# Reshaping a nanobody against a nucleotide pyrophosphohydrolase

The target is a nucleotide pyrophosphohydrolase from Eubacteriales, or possibly one domain of it.

Target sequence: MNKNNLSIHDLMSLSKQLYELHKDTWEPMEPEHARDSILYMIEEVGEVISVIKKKSVDEMMNNEVVRSHLVEEFTDVLMYFTDALNRFKITPEEFSNAYVAKFEKNLDRDFTHDHKVFIEVN

Starting nanobody (VHH): DVQLVESGGGLVQAGGSLGLSCAASGTIPRSFVVGWYRQAPGKQREMVATSTSVGKINYADSAKGRFTISRDNAKNTVYLQMNSLKPEDTAVYYCNYEDQPPYRLAPDYWGQGTQVTVSS

Predicted structure:
């Protein structure tokens, strides 16, 4: 497989494609079923934690099998996350705009925080 | 985990009818395939009928037109209505829940089986 840089649009599209293949079994792609995607996502975060608890940092960085497993668990988290976005009808554009806006707000907060800390110390 | 208990098996004459039930308890999957399988003496276990959590139904050719799978979601119970029974329907009938979580593999759950005997 090519090591392409997938956009949020690409990731959300792949999740929809998988849903279409399984629509005879999986819950409908509707907002009232998005809660289950979040619950599954939290379970997958638990699988990432399980790897971290059982393996050293060196193993996760340098052991090919351990690293592949760690990456796979992170991939599963992201699949449920994008599925939830799709079920809530959030578009890639809407998500991207909110992400950038939050990032810019945090840059301003960090500057304000540093200034406030300096004043309080002095 | 899911626990499954089948009931309704017994002895019936050819041409007769029997209704099987499978009661599920424990942590019931949200997305699943539930179904009936059977195993006759000296044969491999075979699918009879399945129903998905969204209601898609599939029948084996040997069951079409004679058997009906249905579900009562409030009771977590799946049924198999068997009509026009033949001696070749004689088998142990098993209930199976296949957990189908999106984007992952999960285990199956099986009941202990109920005997159906069709006399000629």
């Amino acid at each position: 497989m090519n090591k392409n840089n997938l956009s949020i649009h690409d990731l959300m599209s792949l999740s929809k494609q998988l849903y279409e293949l399984h629509k005879d079994t999986w819950e409908p792609m509707e907002p009232e079923h998005a809660r289950d995607s979040i619950l599954y996502m939290i379970e997958e975060v638990g699988e990432v934690i399980s790897v971290i608890k059982k393996k050293s940092v060196d193993e996760m960085m340098n052991n090919e099998v351990v690293r592949s497993h760690l990456v796979e668990e992170f991939t599963d988290v992201l699949m449920y996350f994008t599925d939830a976005l799709n079920r809530f009808k959030i578009t890639p554009e809407e998500f991207s705009n909110a992400y950038v806006a939050k990032f810019e707000k945090n840059l301003d907060r960090d500057f304000t925080h540093d200034h406030k800390v300096f004043i309080e110390v002095n | 985990d899911v626990q499954l208990v089948e009931s309704g098996g017994g002895l019936v004459q050819a041409g007769g009818s029997l209704g099987l039930s499978c009661a599920a308890s424990g942590t019931i999957p949200r997305s699943f395939v539930v179904g009936w399988y059977r195993q006759a003496p000296g044969k491999q276990r075979e699918m009879v009928a399945t129903s998905t959590s969204v209601g898609k139904i599939n029948y084996a050719d040997s069951a079409k037109g004679r058997f009906t799978i249905s579900r009562d979601n409030a009771k977590n119970t799946v049924y198999l209505q068997m009509n026009s029974l033949k001696p070749e329907d004689t088998a142990v009938y098993y209930c199976n829940y296949e957990d189908q979580p999106p984007y992952r593999l999960a285990p199956d759950y099986w009941g202990q089986g109920t005997q159906v005997t069709v006399s000629s």

The site combines target loop residues K23 to P28 with helical residues S15, L18, D36, Y40, E43, E44, M79, Y80 and D83. Numbering runs sequentially along each chain, without an antibody scheme.

All structures and binding outcomes here come from computation, and none has been measured. Each design makes replacements in the parent, the best nanobody so far, whose binding loops are CDR1, CDR2 and CDR3. The starting nanobody cannot be placed reliably on the target.

## Design 1: Q100N, Y103F

With Q100N and Y103F in CDR3, the modelled interface improves. N100 forms a backbone hydrogen bond to target W26, while F103 settles among target L18, W26, M79, Y80 and D83. Phenylalanine plausibly suits this largely hydrophobic pocket, but either replacement could be responsible. Both carry forward.

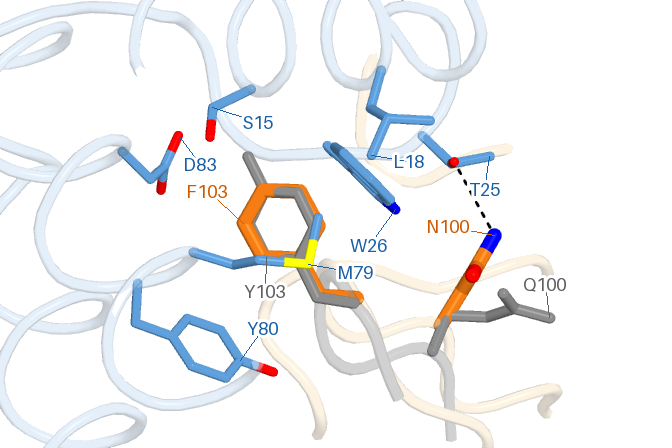
Y103F and Q100N near target L18, W26, M79 and Y80, with old side chains gray, new ones orange and target residues blue. Dashes in these pictures mark polar contacts in a single prediction; the text follows the consensus of the predictions, so the two can differ.

## Design 2: N100H, P101I, F103Y, A106S

N100H, P101I, F103Y and A106S, all in CDR3, leave computed binding about level. H100 loses the backbone hydrogen bond and only grazes target T25 and W26. I101 rests on target Y40 as proline does, Y103 keeps the pocket contacts except target D83, and position 106 remains unengaged. The losses may be minor or offset. The parent stays.

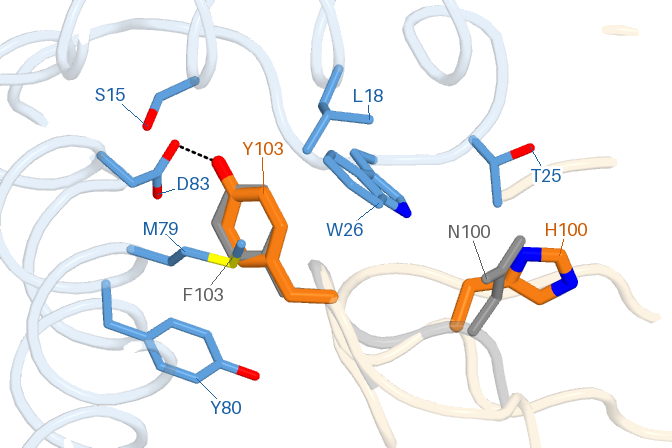
F103Y and N100H beside target L18, T25, W26, Y80 and D83.

## Design 3: P29S, S31N, V34I, T52S

P29S, S31N and V34I in CDR1, with T52S in CDR2, give a design superior by the score. Like serine, N31 lies against target W26 and hydrogen-bonds to the backbone of target E27. The smaller S52 keeps its bond to the backbone of target D24 but stops packing there. Binder positions 29 and 34 make no lasting contact.

Elsewhere, binder V54 gains contact with target T25, and binder K56 loses its salt bridge to target D24. This mixed exchange does not clearly explain the gain. All four replacements are kept.

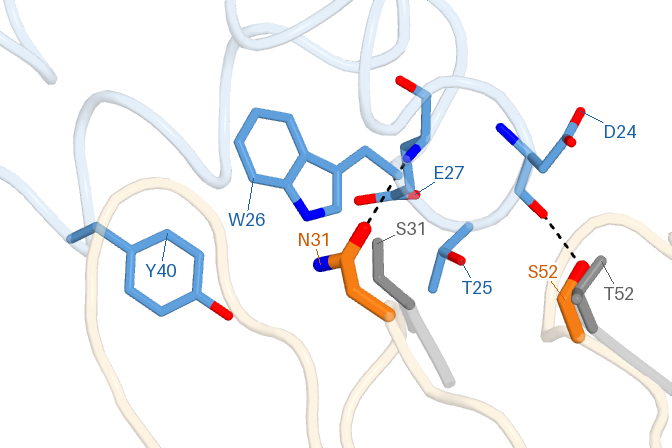
S31N and T52S along target D24, T25, W26 and E27.

## Design 4: V54L, N100Y

After V54L in CDR2 and N100Y in CDR3, the modelled interface holds steady. Leucine covers target D24 and T25 just as valine does. Y100 retains asparagine's contact with target T25 and backbone bond to W26, adding packing against target H22 and W26 and a hydrogen bond to H22. Binder S52 also reaches target T25. Extra contacts need not mean a better design, and the parent is retained.

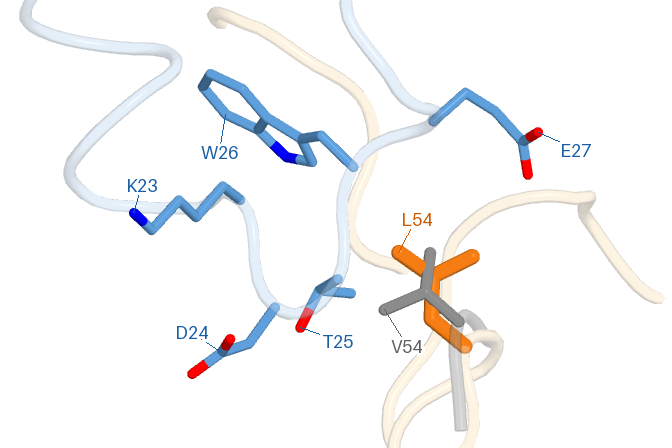
V54L next to target D24 and T25.

## Design 5: S52G, P102I

S52G in CDR2 and P102I in CDR3 send computed binding sharply down. In the parent, S52 bonds to the backbone of target D24, while P102 lies against target W26 and Y40 and makes a backbone hydrogen bond to Y80. The variant has no dependable placement and is dropped. Gaining glycine and losing proline may each loosen a loop.

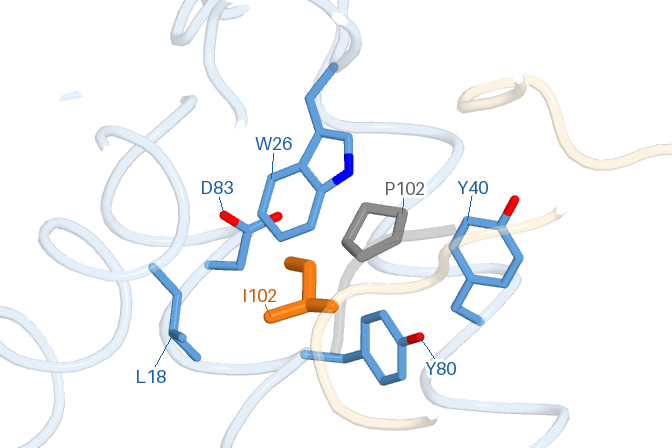
P102I among target W26, Y40 and Y80.

## Design 6: K56Q, P102R

With K56Q in CDR2 and P102R in CDR3, the modelled interface deteriorates severely. The parent's K56 leans on target D24 and its P102 sits among aromatic rings, but the new residues cannot be located with confidence. Another setback involving P102 suggests that its compact, rigid ring matters, although neither design isolates it. The parent stands.

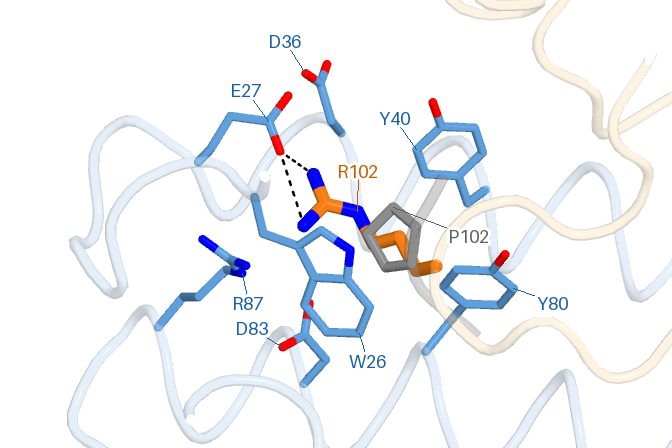
P102R with target W26, D36, Y40 and Y80.

## Design 7: N31S, F103Y

N31S and F103Y restore two starting residues, and the result is far inferior by the score. No trustworthy pose remains to compare with the parent's N31 on target W26 and E27, or its F103 in the pocket. Burying tyrosine's hydroxyl could be costly, yet design 2 tolerates S31 and Y103 together, so the effect seems to depend on the surrounding sequence. Neither reversal is kept.

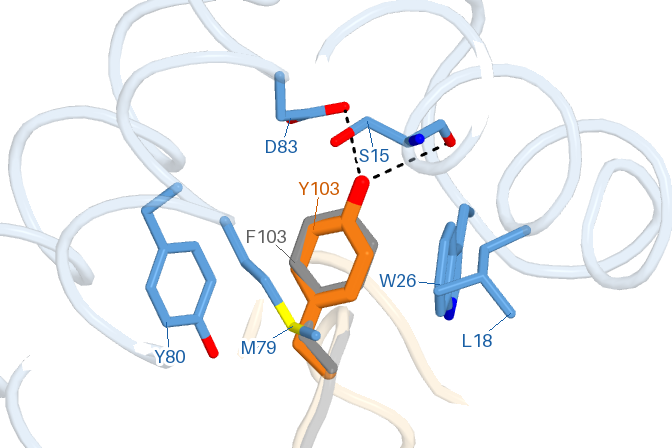
F103Y amid target L18, W26, M79, Y80 and D83.

## Design 8: V33E, K56N

V33E in CDR1 and K56N in CDR2 bring computed binding down steeply. The parent's V33 just brushes target T25, and its K56 contacts target D24. The variant's position is uncertain. Adding a negative charge and removing a positive one probably suits this acidic site poorly, and the parent continues.

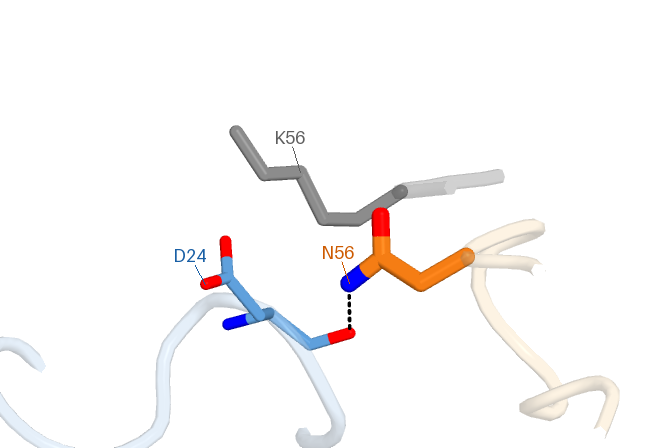
K56N beside target D24.

## Design 9: I28L, R30H, L105E

With I28L and R30H in CDR1 and L105E in CDR3, computed binding goes up. Binder R30 forms a salt bridge with target D36 but also lies near the positive target R35. H30 keeps the packing against target E27 and hydrogen-bonds to D36, so the mostly neutral histidine may relieve repulsion. Binder positions 28 and 105 have no persistent contact before or after, though they could contribute indirectly. This becomes the parent.

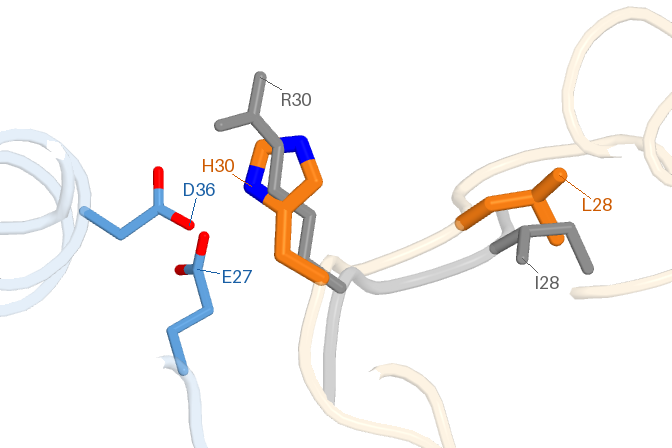
R30H and I28L with target E27 and D36.

## Design 10: S29A, F32W

S29A and F32W in CDR1 make the modelled interface deteriorate greatly. In the parent, S29 only skims target Y40, and F32 only skims target T25. These light contacts do not explain why the variant lacks a reliable pose, though bulky tryptophan might distort the loop. The design is discarded.

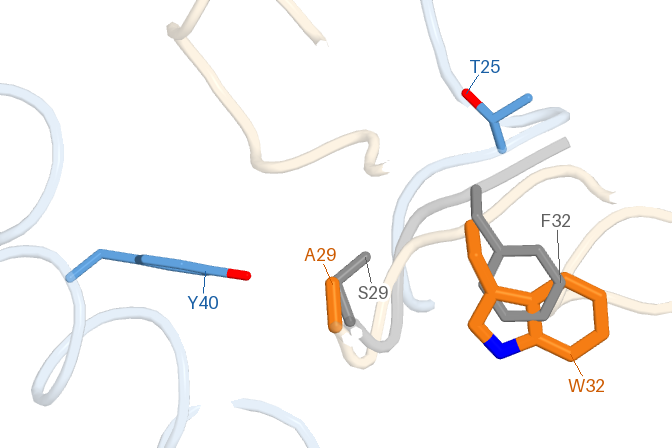
S29A and F32W with target T25 and Y40.

## Design 11: P101I, P107I

P101I and P107I in CDR3 prove superior by the score. I101 takes over proline's contact with target Y40, and position 107 remains without a stable partner. Binder N31 stops packing against target W26, as does binder P102 against target Y40. Isoleucine may fit the aromatic face well, but P101I also appears in the neutral design 2, so a change in loop shape through P107I is possible too. Both carry forward.

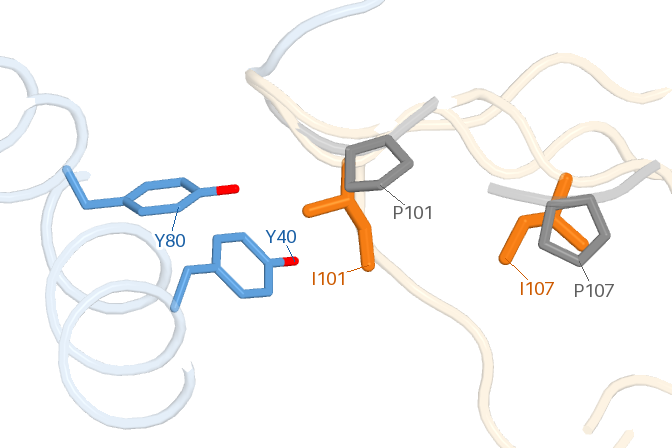
P101I and P107I with target Y40 and Y80.

## Design 12: H30Y, N31Y, I101T

Under H30Y and N31Y in CDR1 and I101T in CDR3, computed binding goes far down. The parent uses these positions to bond with target D36, bond with the backbone of target E27 and cover target Y40, respectively. The variant's contacts cannot be assigned. Adjacent tyrosines may crowd the interface, and threonine offers less hydrophobic surface. None is adopted.

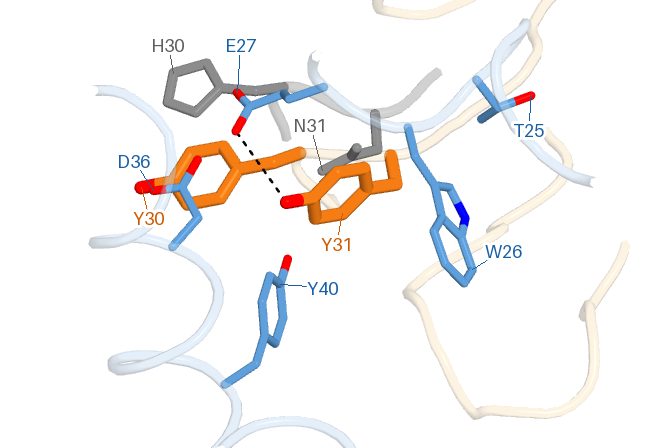
N31Y and H30Y near target W26, E27 and D36.

## Design 13: V33L, R104K

V33L in CDR1 with R104K in CDR3 is inferior by the score. L33, like valine, hardly reaches target T25. Binder R104 lies against target Y40, forms salt bridges with E43 and E44, and hydrogen-bonds to Y80, whereas lysine only pairs with target E44 and D76.

Packing also shifts: binder N31, S52 and P102 gain it on target W26, T25 and Y40, respectively, while binder V54 and N100 lose it on T25. The likeliest cost is losing arginine's flat, branched head, which can engage several partners at once. The parent stays.

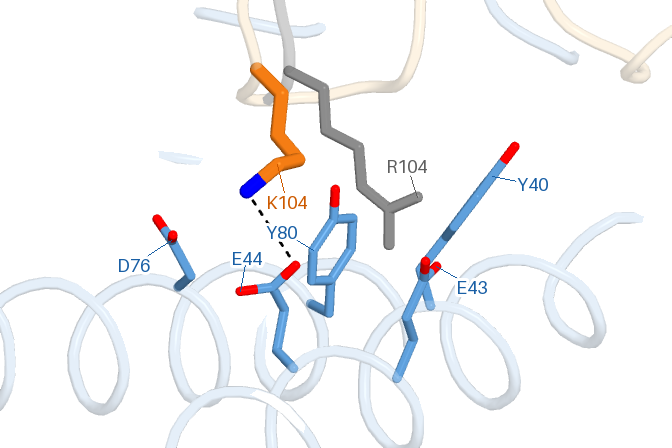
R104K among target Y40, E43, E44, D76 and Y80.

## Design 14: K56R, N100D, I101L, R104S

With K56R in CDR2 and N100D, I101L and R104S in CDR3, the modelled interface deteriorates drastically. The parent's residues here engage target D24, T25, W26, Y40, E43, E44 and Y80, while the variant finds no convincing placement. Serine cannot reproduce arginine's salt bridges, and aspartate adds negative charge near an acidic surface, though the blame cannot be apportioned. The design is set aside.

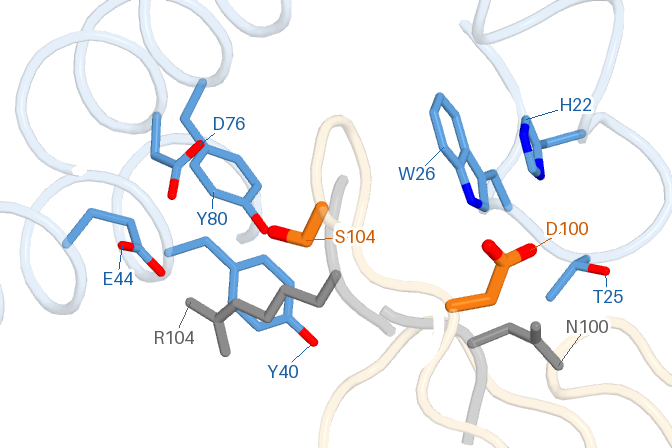
N100D and R104S with target T25, W26, Y40, E44 and Y80.

## Design 15: S52R, R104Y

S52R in CDR2 and R104Y in CDR3 yield a design much inferior by the score. Its pose is too uncertain to read. Arginine may be too large where the parent's S52 meets the backbone of target D24, and tyrosine has no positive charge for target E43 and E44. The parent is unchanged.

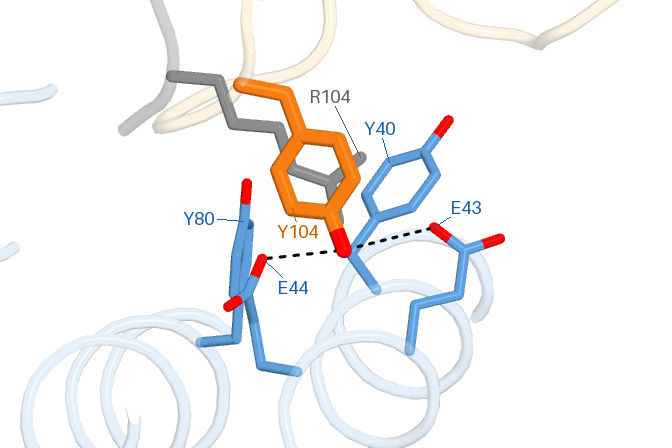
R104Y near target Y40, E43, E44 and Y80.

## Design 16: H30Y, K56R

Following H30Y in CDR1 and K56R in CDR2, computed binding goes down heavily. The parent's H30 contacts target E27 and D36, and its K56 contacts target D24, but the variant cannot be positioned reliably. Since K56R preserves charge, tyrosine's bulk is a tempting explanation. However, each replacement appears in an earlier large setback and neither is tested alone. Both are dropped.

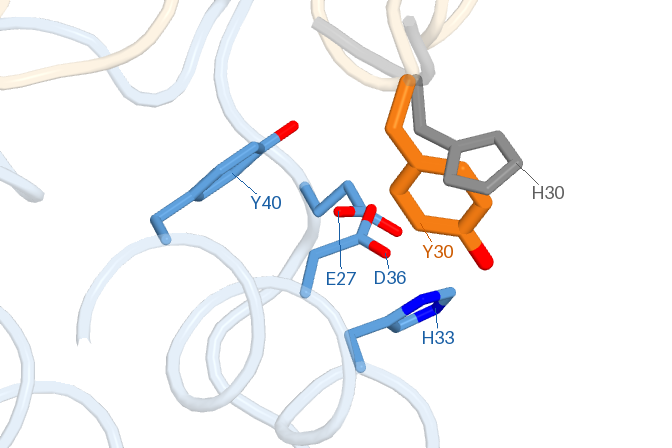
H30Y, with the variant laid onto the parent's pose, near target E27, H33, D36 and Y40.

## The resulting nanobody

Design 11 is the best overall, combining I28L, P29S, R30H, S31N, V34I, T52S, Q100N, P101I, Y103F, L105E and P107I. It is far superior to the start by the score, and its interface is predicted with moderate confidence.

Final sequence: DVQLVESGGGLVQAGGSLGLSCAASGTLSHNFVIGWYRQAPGKQREMVATSSSVGKINYADSAKGRFTISRDNAKNTVYLQMNSLKPEDTAVYYCNYEDNIPFREAIDYWGQGTQVTVSS

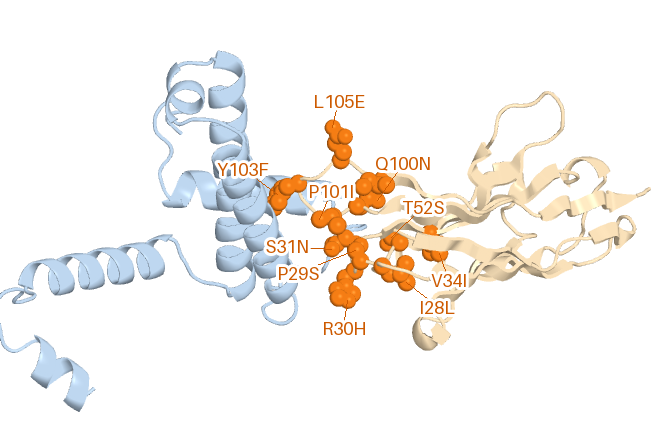
The whole final complex, with the target pale blue, the binder pale orange and side chains that differ from the start as orange spheres.

## What this target wants from a binder

The predictions favor a CDR3 that combines hydrophobic packing with a well-placed positive charge. Nonpolar I101 covers target Y40, rigid P102 meets target W26 and Y80, aromatic F103 occupies the pocket around target L18 and M79, and R104 pairs with target E43 and E44. Binder position 100 bonds through its backbone and appears more tolerant, accepting asparagine or tyrosine.

In CDR1 and CDR2, the predictions favor modestly sized polar side chains: H30 for target D36, and N31, S52 and S53 for the backbones of target E27, D24 and T25, respectively. Binder V54 and K56 add packing around target D24.

They argue against replacing binder P102, R104 or K56, putting bulkier residues at positions 30 to 32 or 52, and adding acidic side chains at the interface. Because every design changes several residues, each of these preferences remains an inference.